Designing a nanobody against a Sphingobium S4 domain protein

The target is an RNA-binding S4 domain-containing protein from Sphingobium.

Target sequence: MADSAPAGNHGPSLRIDKFLWFARLAKSRSMAQKMAEDGHIRLNGRRIERAHSPVRAGDLITFPHPSGVRVVRVVQLPGRRGPAPEAQTCYEELKLGN

Starting nanobody, numbered sequentially along the chain: QVQLQESGGGLVQPGGSLRLSCAASGFTISDYFMNWVRQAPGEGREWVSSIDGDSGATYYADSVKGRFTIARDNVKNTLYLLMDSLKSDDTAVYYCARIVITKSERRAWLESWGQGTQVTVSS

Predicted complex (target, then binder):
Amino acid sequence: MADSAPAGNHGPSLRIDKFLWFARLAKSRSMAQKMAEDGHIRLNGRRIERAHSPVRAGDLITFPHPSGVRVVRVVQLPGRRGPAPEAQTCYEELKLGN
Amino acid sequence: QVQLQESGGGLVQPGGSLRLSCAASGFTISDYFMNWVRQAPGEGREWVSSIDGDSGATYYADSVKGRFTIARDNVKNTLYLLMDSLKSDDTAVYYCARIVITKSERRAWLESWGQGTQVTVSS
């Protein structure tokens, strides 16, 4: 029987700066820290200003990228900055406007 | 009730300029990422520009960088798009929209489309 809890504050978490760095959504951890601290990131629709804000599977992260504003859904939390194919398994990009 | 009303479009020659406006009601634009998107005949929607209504941070598609400027006036609850150096490829209906997040359903989309405003760039 597969029972899953609703989305929320339950379960394991990862700091948003590490998540962005490990998932290859930021080129460096210091860039990820700066994006968060400068208020460029929204987590589940709310703007955050702390690089240690917790991220969990199912969360939606909105952030700037050279190709536009991107929204990703967290699929799983990476334990390291691995190769790009591994990093891509950690999130699903949500297309806006299409 | 959420409403967005776009205006300011028109016919302009290449190299020309236009200023689009989007009057919002039923929500406060400072709470959202606000967006301009456009749709050319026979094409899908293309993201043009975004502004974080709270911080004022701006973002642009590569195709419009340096030519378009997004702005907002939180007192008037109005979004703007200043378009310079217009090209024929900019011909489209332009819409403003907000990004909606539903955490419980883990979804995001652009919502609250108005009628749009036509921009036509022709020689």

All structures and binding outcomes here are computed predictions, not assay results.

Relative to the starting design, D52W+D54I weakens the predicted interaction. In the binder's CDR2 loop, Asp52 forms a salt bridge with target Arg42, and Asp54 with target Arg47. The variant cannot be placed reliably, but losing both negative charges is a plausible cause.

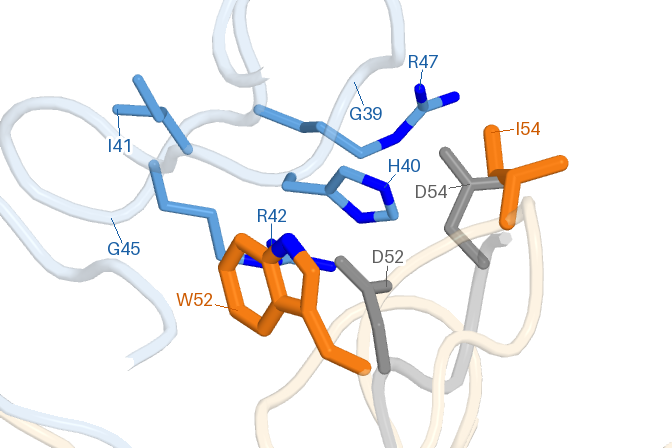
D52W+D54I overlaid on the earlier pose near target Arg42 and Arg47, with old side chains gray, new ones orange and target residues blue. Throughout, dashed lines are the polar contacts of just the one model drawn; only those that persist from model to model count as bonds in the text.

F33Y, in CDR1, seems neutral for predicted binding and is not kept. Binder Phe33 rests against target Arg42 and Thr62. Tyrosine preserves the aromatic ring, but the model is too uncertain to show what its hydroxyl does.

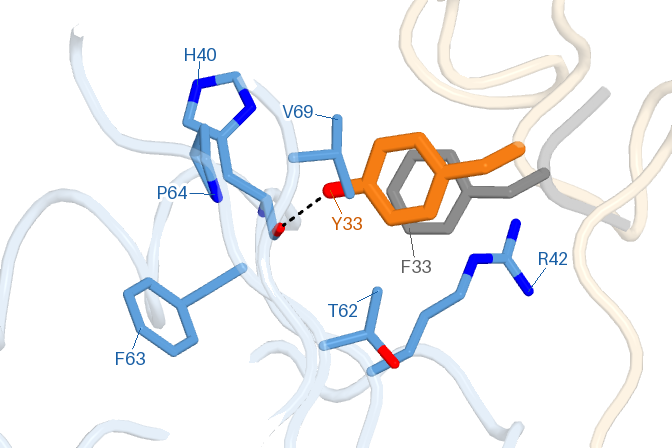
F33Y near target Arg42 and Thr62.

The D52E+I101A variant and the working design are predicted to bind about equally, so neither replacement stays. Binder Glu52 keeps the salt bridge to target Arg42. In CDR3, Ala101 only grazes target Asn44, Gly45 and Leu60, where isoleucine sits snugly. New contacts elsewhere, including binder Lys103 against target Asp59, may compensate.

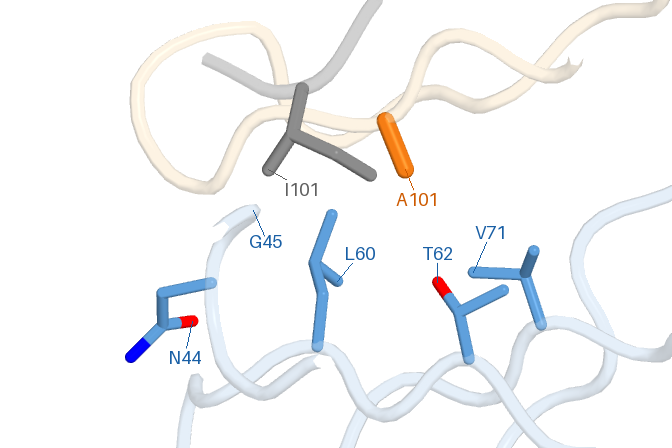
I101A near target Asn44, Gly45 and Leu60.

The A57T+Y59W variant is expected to bind worse. Binder Tyr59 hydrogen-bonds to target His40 and leans on Pro64, while binder Ala57 just brushes that histidine. Larger side chains might crowd this patch, though their placement is uncertain.

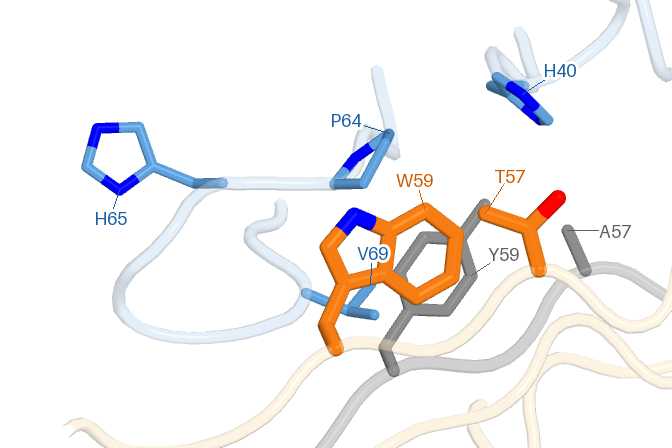
A57T+Y59W near target His40 and Pro64.

The binder bearing R106M is predicted to stick about as well as the working design, which stays unchanged. Its CDR3 Arg106 lies against target Gly58. Methionine's contacts are unresolved, but the tie suggests that the positive charge is dispensable.

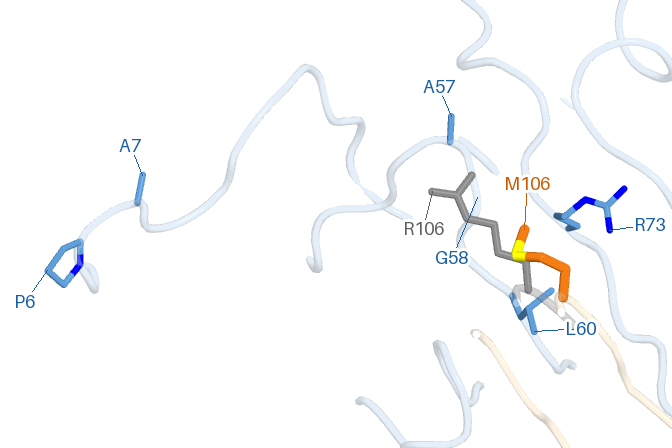
R106M near target Gly58 and Arg73.

The computed outcome for F33W is a large gain, and this variant becomes the working design. Where phenylalanine meets target Arg42 and Thr62, tryptophan spans His40, Thr62, Pro64 and Val69. Its larger ring system probably covers this partly nonpolar patch better than phenylalanine or tyrosine can. Hydrogen bonds also appear from the binder's Ser30 backbone to target Arg42, and from binder Ser55 to the target's Gly39 backbone.

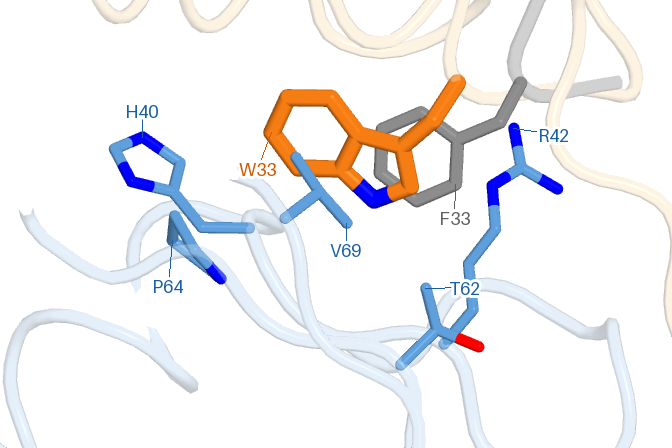
F33W near target His40, Thr62, Pro64 and Val69.

Relative to the new working design, D31F+D54N makes the predicted interaction far weaker. Binder Asp31 bonds to target Arg42 through its backbone, which phenylalanine could do in principle, but neutral Asn54 cannot keep the salt bridge to target Arg47. That loss is a likely contributor, although no dependable structure supports the inference.

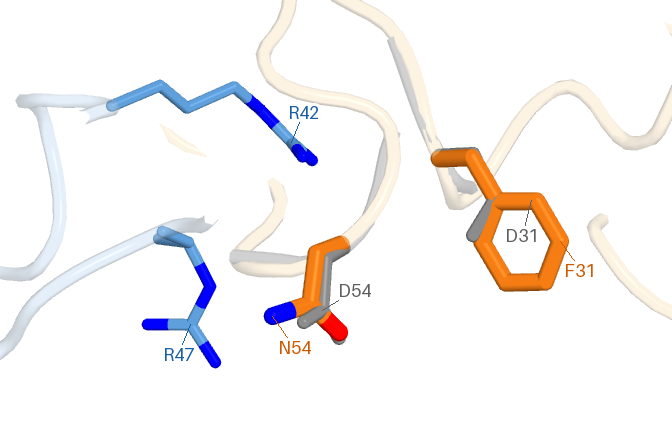
D31F+D54N overlaid on the earlier pose near target Arg42 and Arg47.

K103V+R106Y seems to help predicted binding, and both replacements are carried forward. Going into this variant, binder Arg106 sits against target Arg73, positive charge beside positive charge. Tyrosine touches both Arg73 and Gly58 on the target without that repulsion, while binder Val103 keeps lysine's contact with target Asn44. Charge relief may help, but the earlier R106M also removes the charge and gains nothing, so the ring or the valine may matter too.

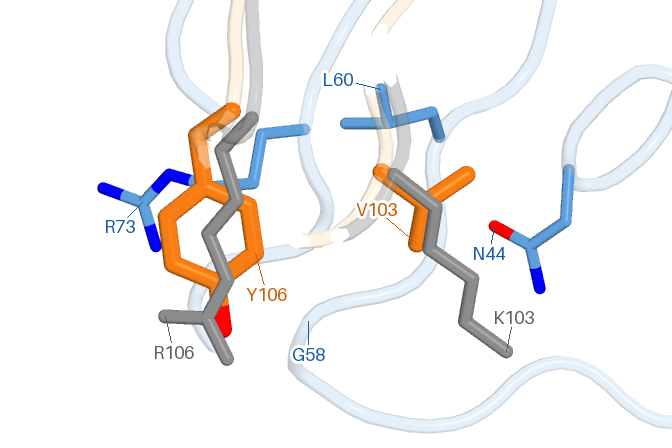
K103V+R106Y near target Asn44, Gly58 and Arg73.

Set against the working design, the S30K+Y59N variant is predicted to bind tighter and takes its place. Binder Lys30 keeps serine's backbone hydrogen bond to target Arg42. Binder Asn59 trades tyrosine's contacts with target His40 and Pro64 for a hydrogen bond to the backbone of target His65, and binder Trp33 also leaves His40. A short amide may suit that backbone site, but neither replacement is tested alone.

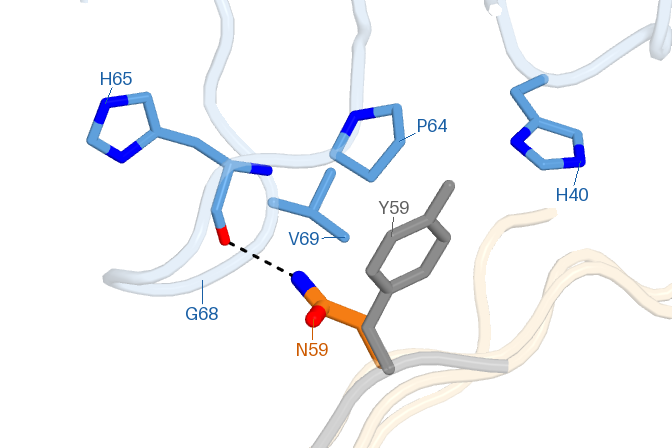
Y59N near target His40, Pro64 and His65.

The K30S+V103A variant is expected to bind far worse. The backbone bond from binder position 30 to target Arg42 survives, but Ala103 loses valine's hold on target Asn44 and Leu60. Alanine is probably too short to reach, although removing the lysine may also cost something.

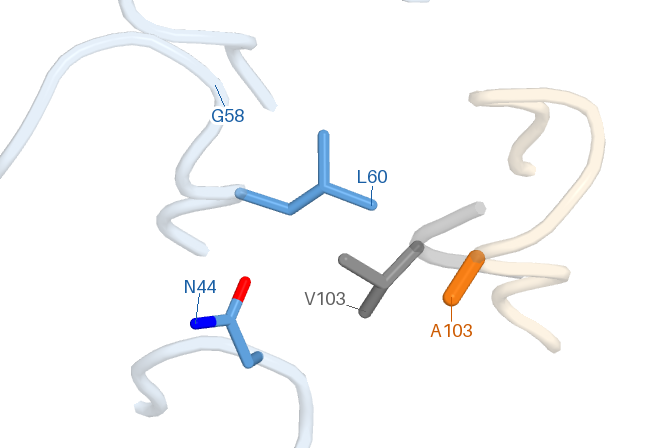
V103A near target Asn44 and Leu60.

The binder bearing Y32H+D54R is predicted to stick far less well than the working design. Its residue 32 only skims target Arg42 as either tyrosine or histidine. Binder Arg54 still lies against target Arg47, but a salt bridge becomes a pairing of like charges, and binder Ser55 loses its contact there. Repulsion is the likeliest explanation.

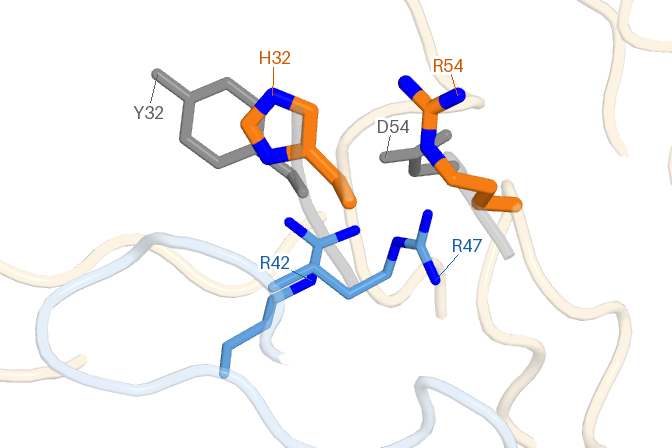
Y32H+D54R near target Arg42 and Arg47.

The computed outcome for T102L+A108M is a large loss. In the binder's CDR3, Thr102 lightly touches target Leu60, and Ala108 nestles against target Val71 and Leu94. Methionine may not fit where a methyl group does, but the variant's binding geometry is unresolved.

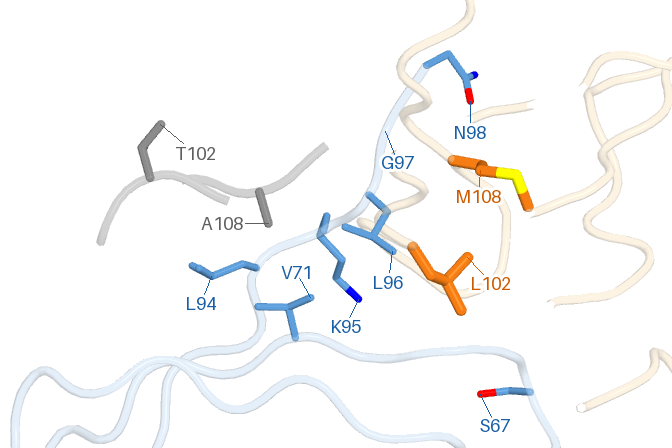
T102L+A108M overlaid on the earlier pose near target Val71 and Leu94.

Relative to the working design, D54K+I101R makes the modelled interaction far weaker. Lysine replaces the binder's acidic partner for target Arg47, and arginine replaces an isoleucine seated against target Asn44, Leu60 and Val71. No trustworthy arrangement emerges, but positive charge would plausibly suit neither the basic site nor the largely nonpolar one.

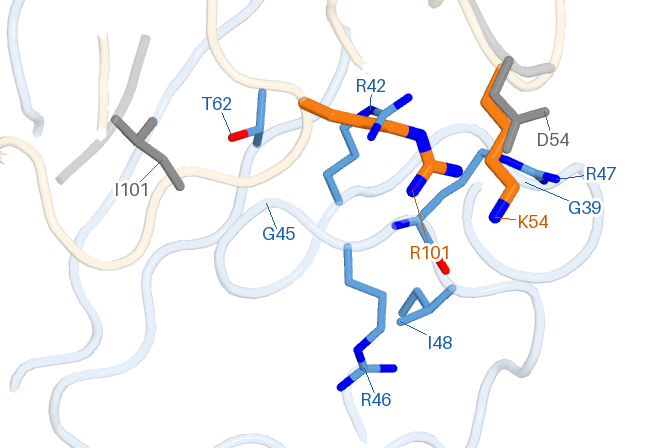
D54K+I101R overlaid on the earlier pose near target Arg42, Gly45 and Arg47.

S50V+T102I seems to hurt predicted binding greatly. Binder Val50 makes fuller contact with target Val69 than serine does, while Ile102 loses threonine's faint touch on target Leu60. Although binder Trp33 and Trp47 gain contacts, the backbones of Lys30 and Asp31 no longer bond to target Arg42. The nanobody may have shifted, giving up hydrogen bonds worth more than the added packing.

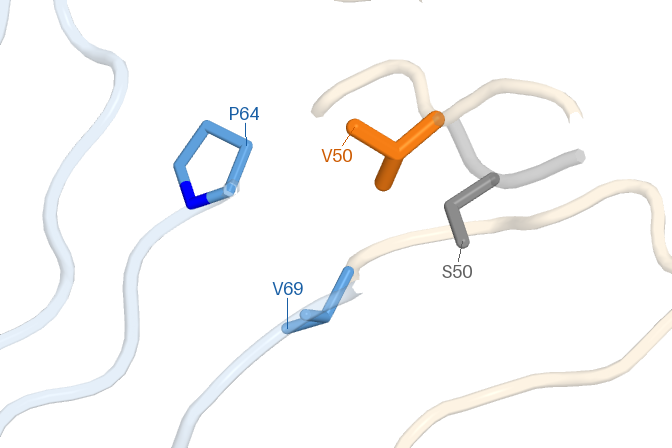
S50V near target Pro64 and Val69.

Compared with the working design, the W33Y+Y106R variant is predicted to bind far more weakly. Binder Tyr33 gains a hydrogen bond to the target's His40 backbone and a contact with Arg42, but loses tryptophan's reach to Pro64. Binder Arg106 again faces the like charge of target Arg73, and binder Leu110 parts from target Leu96. Either replacement could contribute, since each removes a residue from an earlier gain.

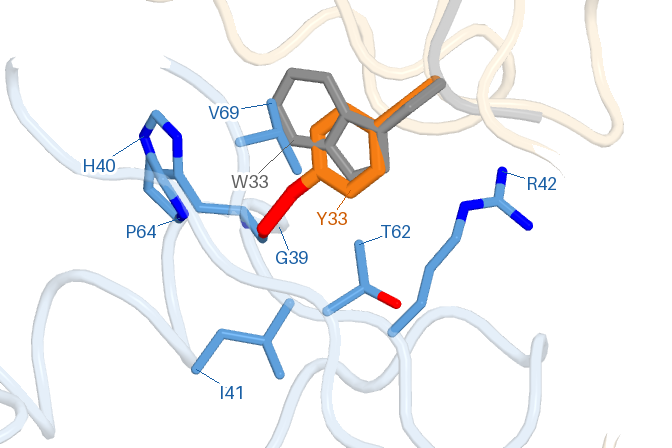
W33Y near target His40, Arg42 and Pro64.

The S55L+T102S variant is expected to bind far worse. Binder Leu55 touches target Gly39 and Arg47 but lacks the hydroxyl with which serine bonds to the Gly39 backbone. Binder Ser102, like threonine, hardly reaches target Leu60, and binder Trp33 loses contact with target Thr62. The missing hydrogen bond is a reasonable suspect. However, every variant that replaces binder Thr102 fares far worse, always alongside another change, so threonine may have a role its contacts do not reveal.

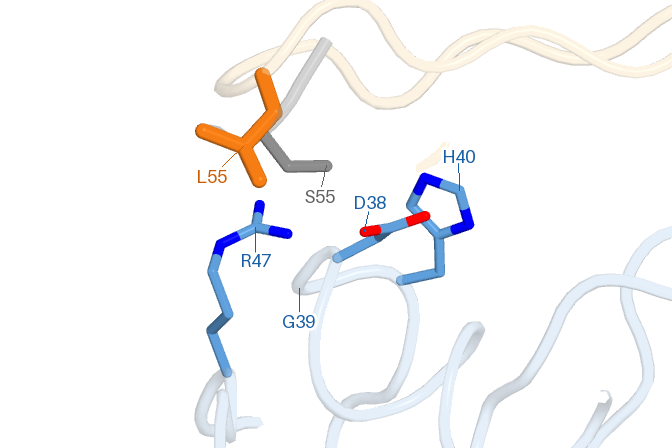
S55L near target Gly39 and Arg47.

The best design overall carries S30K+F33W+Y59N+K103V+R106Y and is predicted to bind far better than the starting nanobody.

Final sequence: QVQLQESGGGLVQPGGSLRLSCAASGFTIKDYWMNWVRQAPGEGREWVSSIDGDSGATNYADSVKGRFTIARDNVKNTLYLLMDSLKSDDTAVYYCARIVITVSEYRAWLESWGQGTQVTVSS

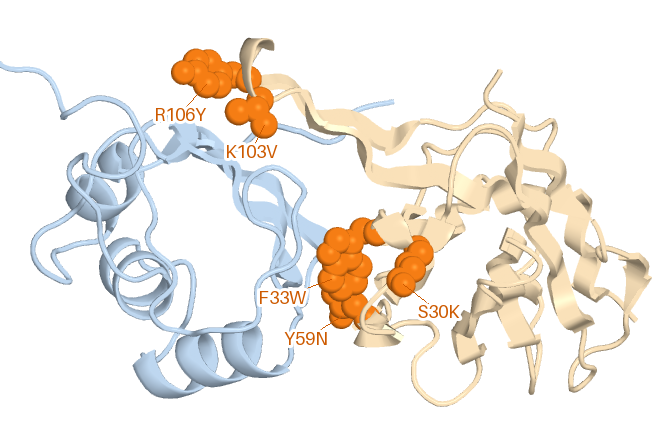
The final complex, with the target pale blue, the binder pale orange and side chains that differ from the start as orange spheres.

For this target, the predictions favor acidic residues at binder positions 52 and 54, facing target Arg42 and Arg47, and tryptophan at binder position 33, covering target Thr62, Pro64 and Val69. That tryptophan is the only gain traced to a single replacement. Around it, they favor hydrogen bonds from the binder's backbone at 30 and 31 to target Arg42, and from its small polar Ser55 and Asn59 to the target's backbone.

In CDR3, the favored design lays nonpolar Ile99, Ile101, Val103, Ala108 and Leu110 across the target's Leu60, Val69, Val71, Leu94 and Leu96, with an uncharged tyrosine at binder position 106 beside target Arg73. The cautions come from paired replacements and are therefore less certain: the predictions favor avoiding a neutral or positive residue at binder position 54, positive charge at 101 or 106, extra bulk at 50, 55 or 108, a shorter side chain at 103, and changes to Thr102.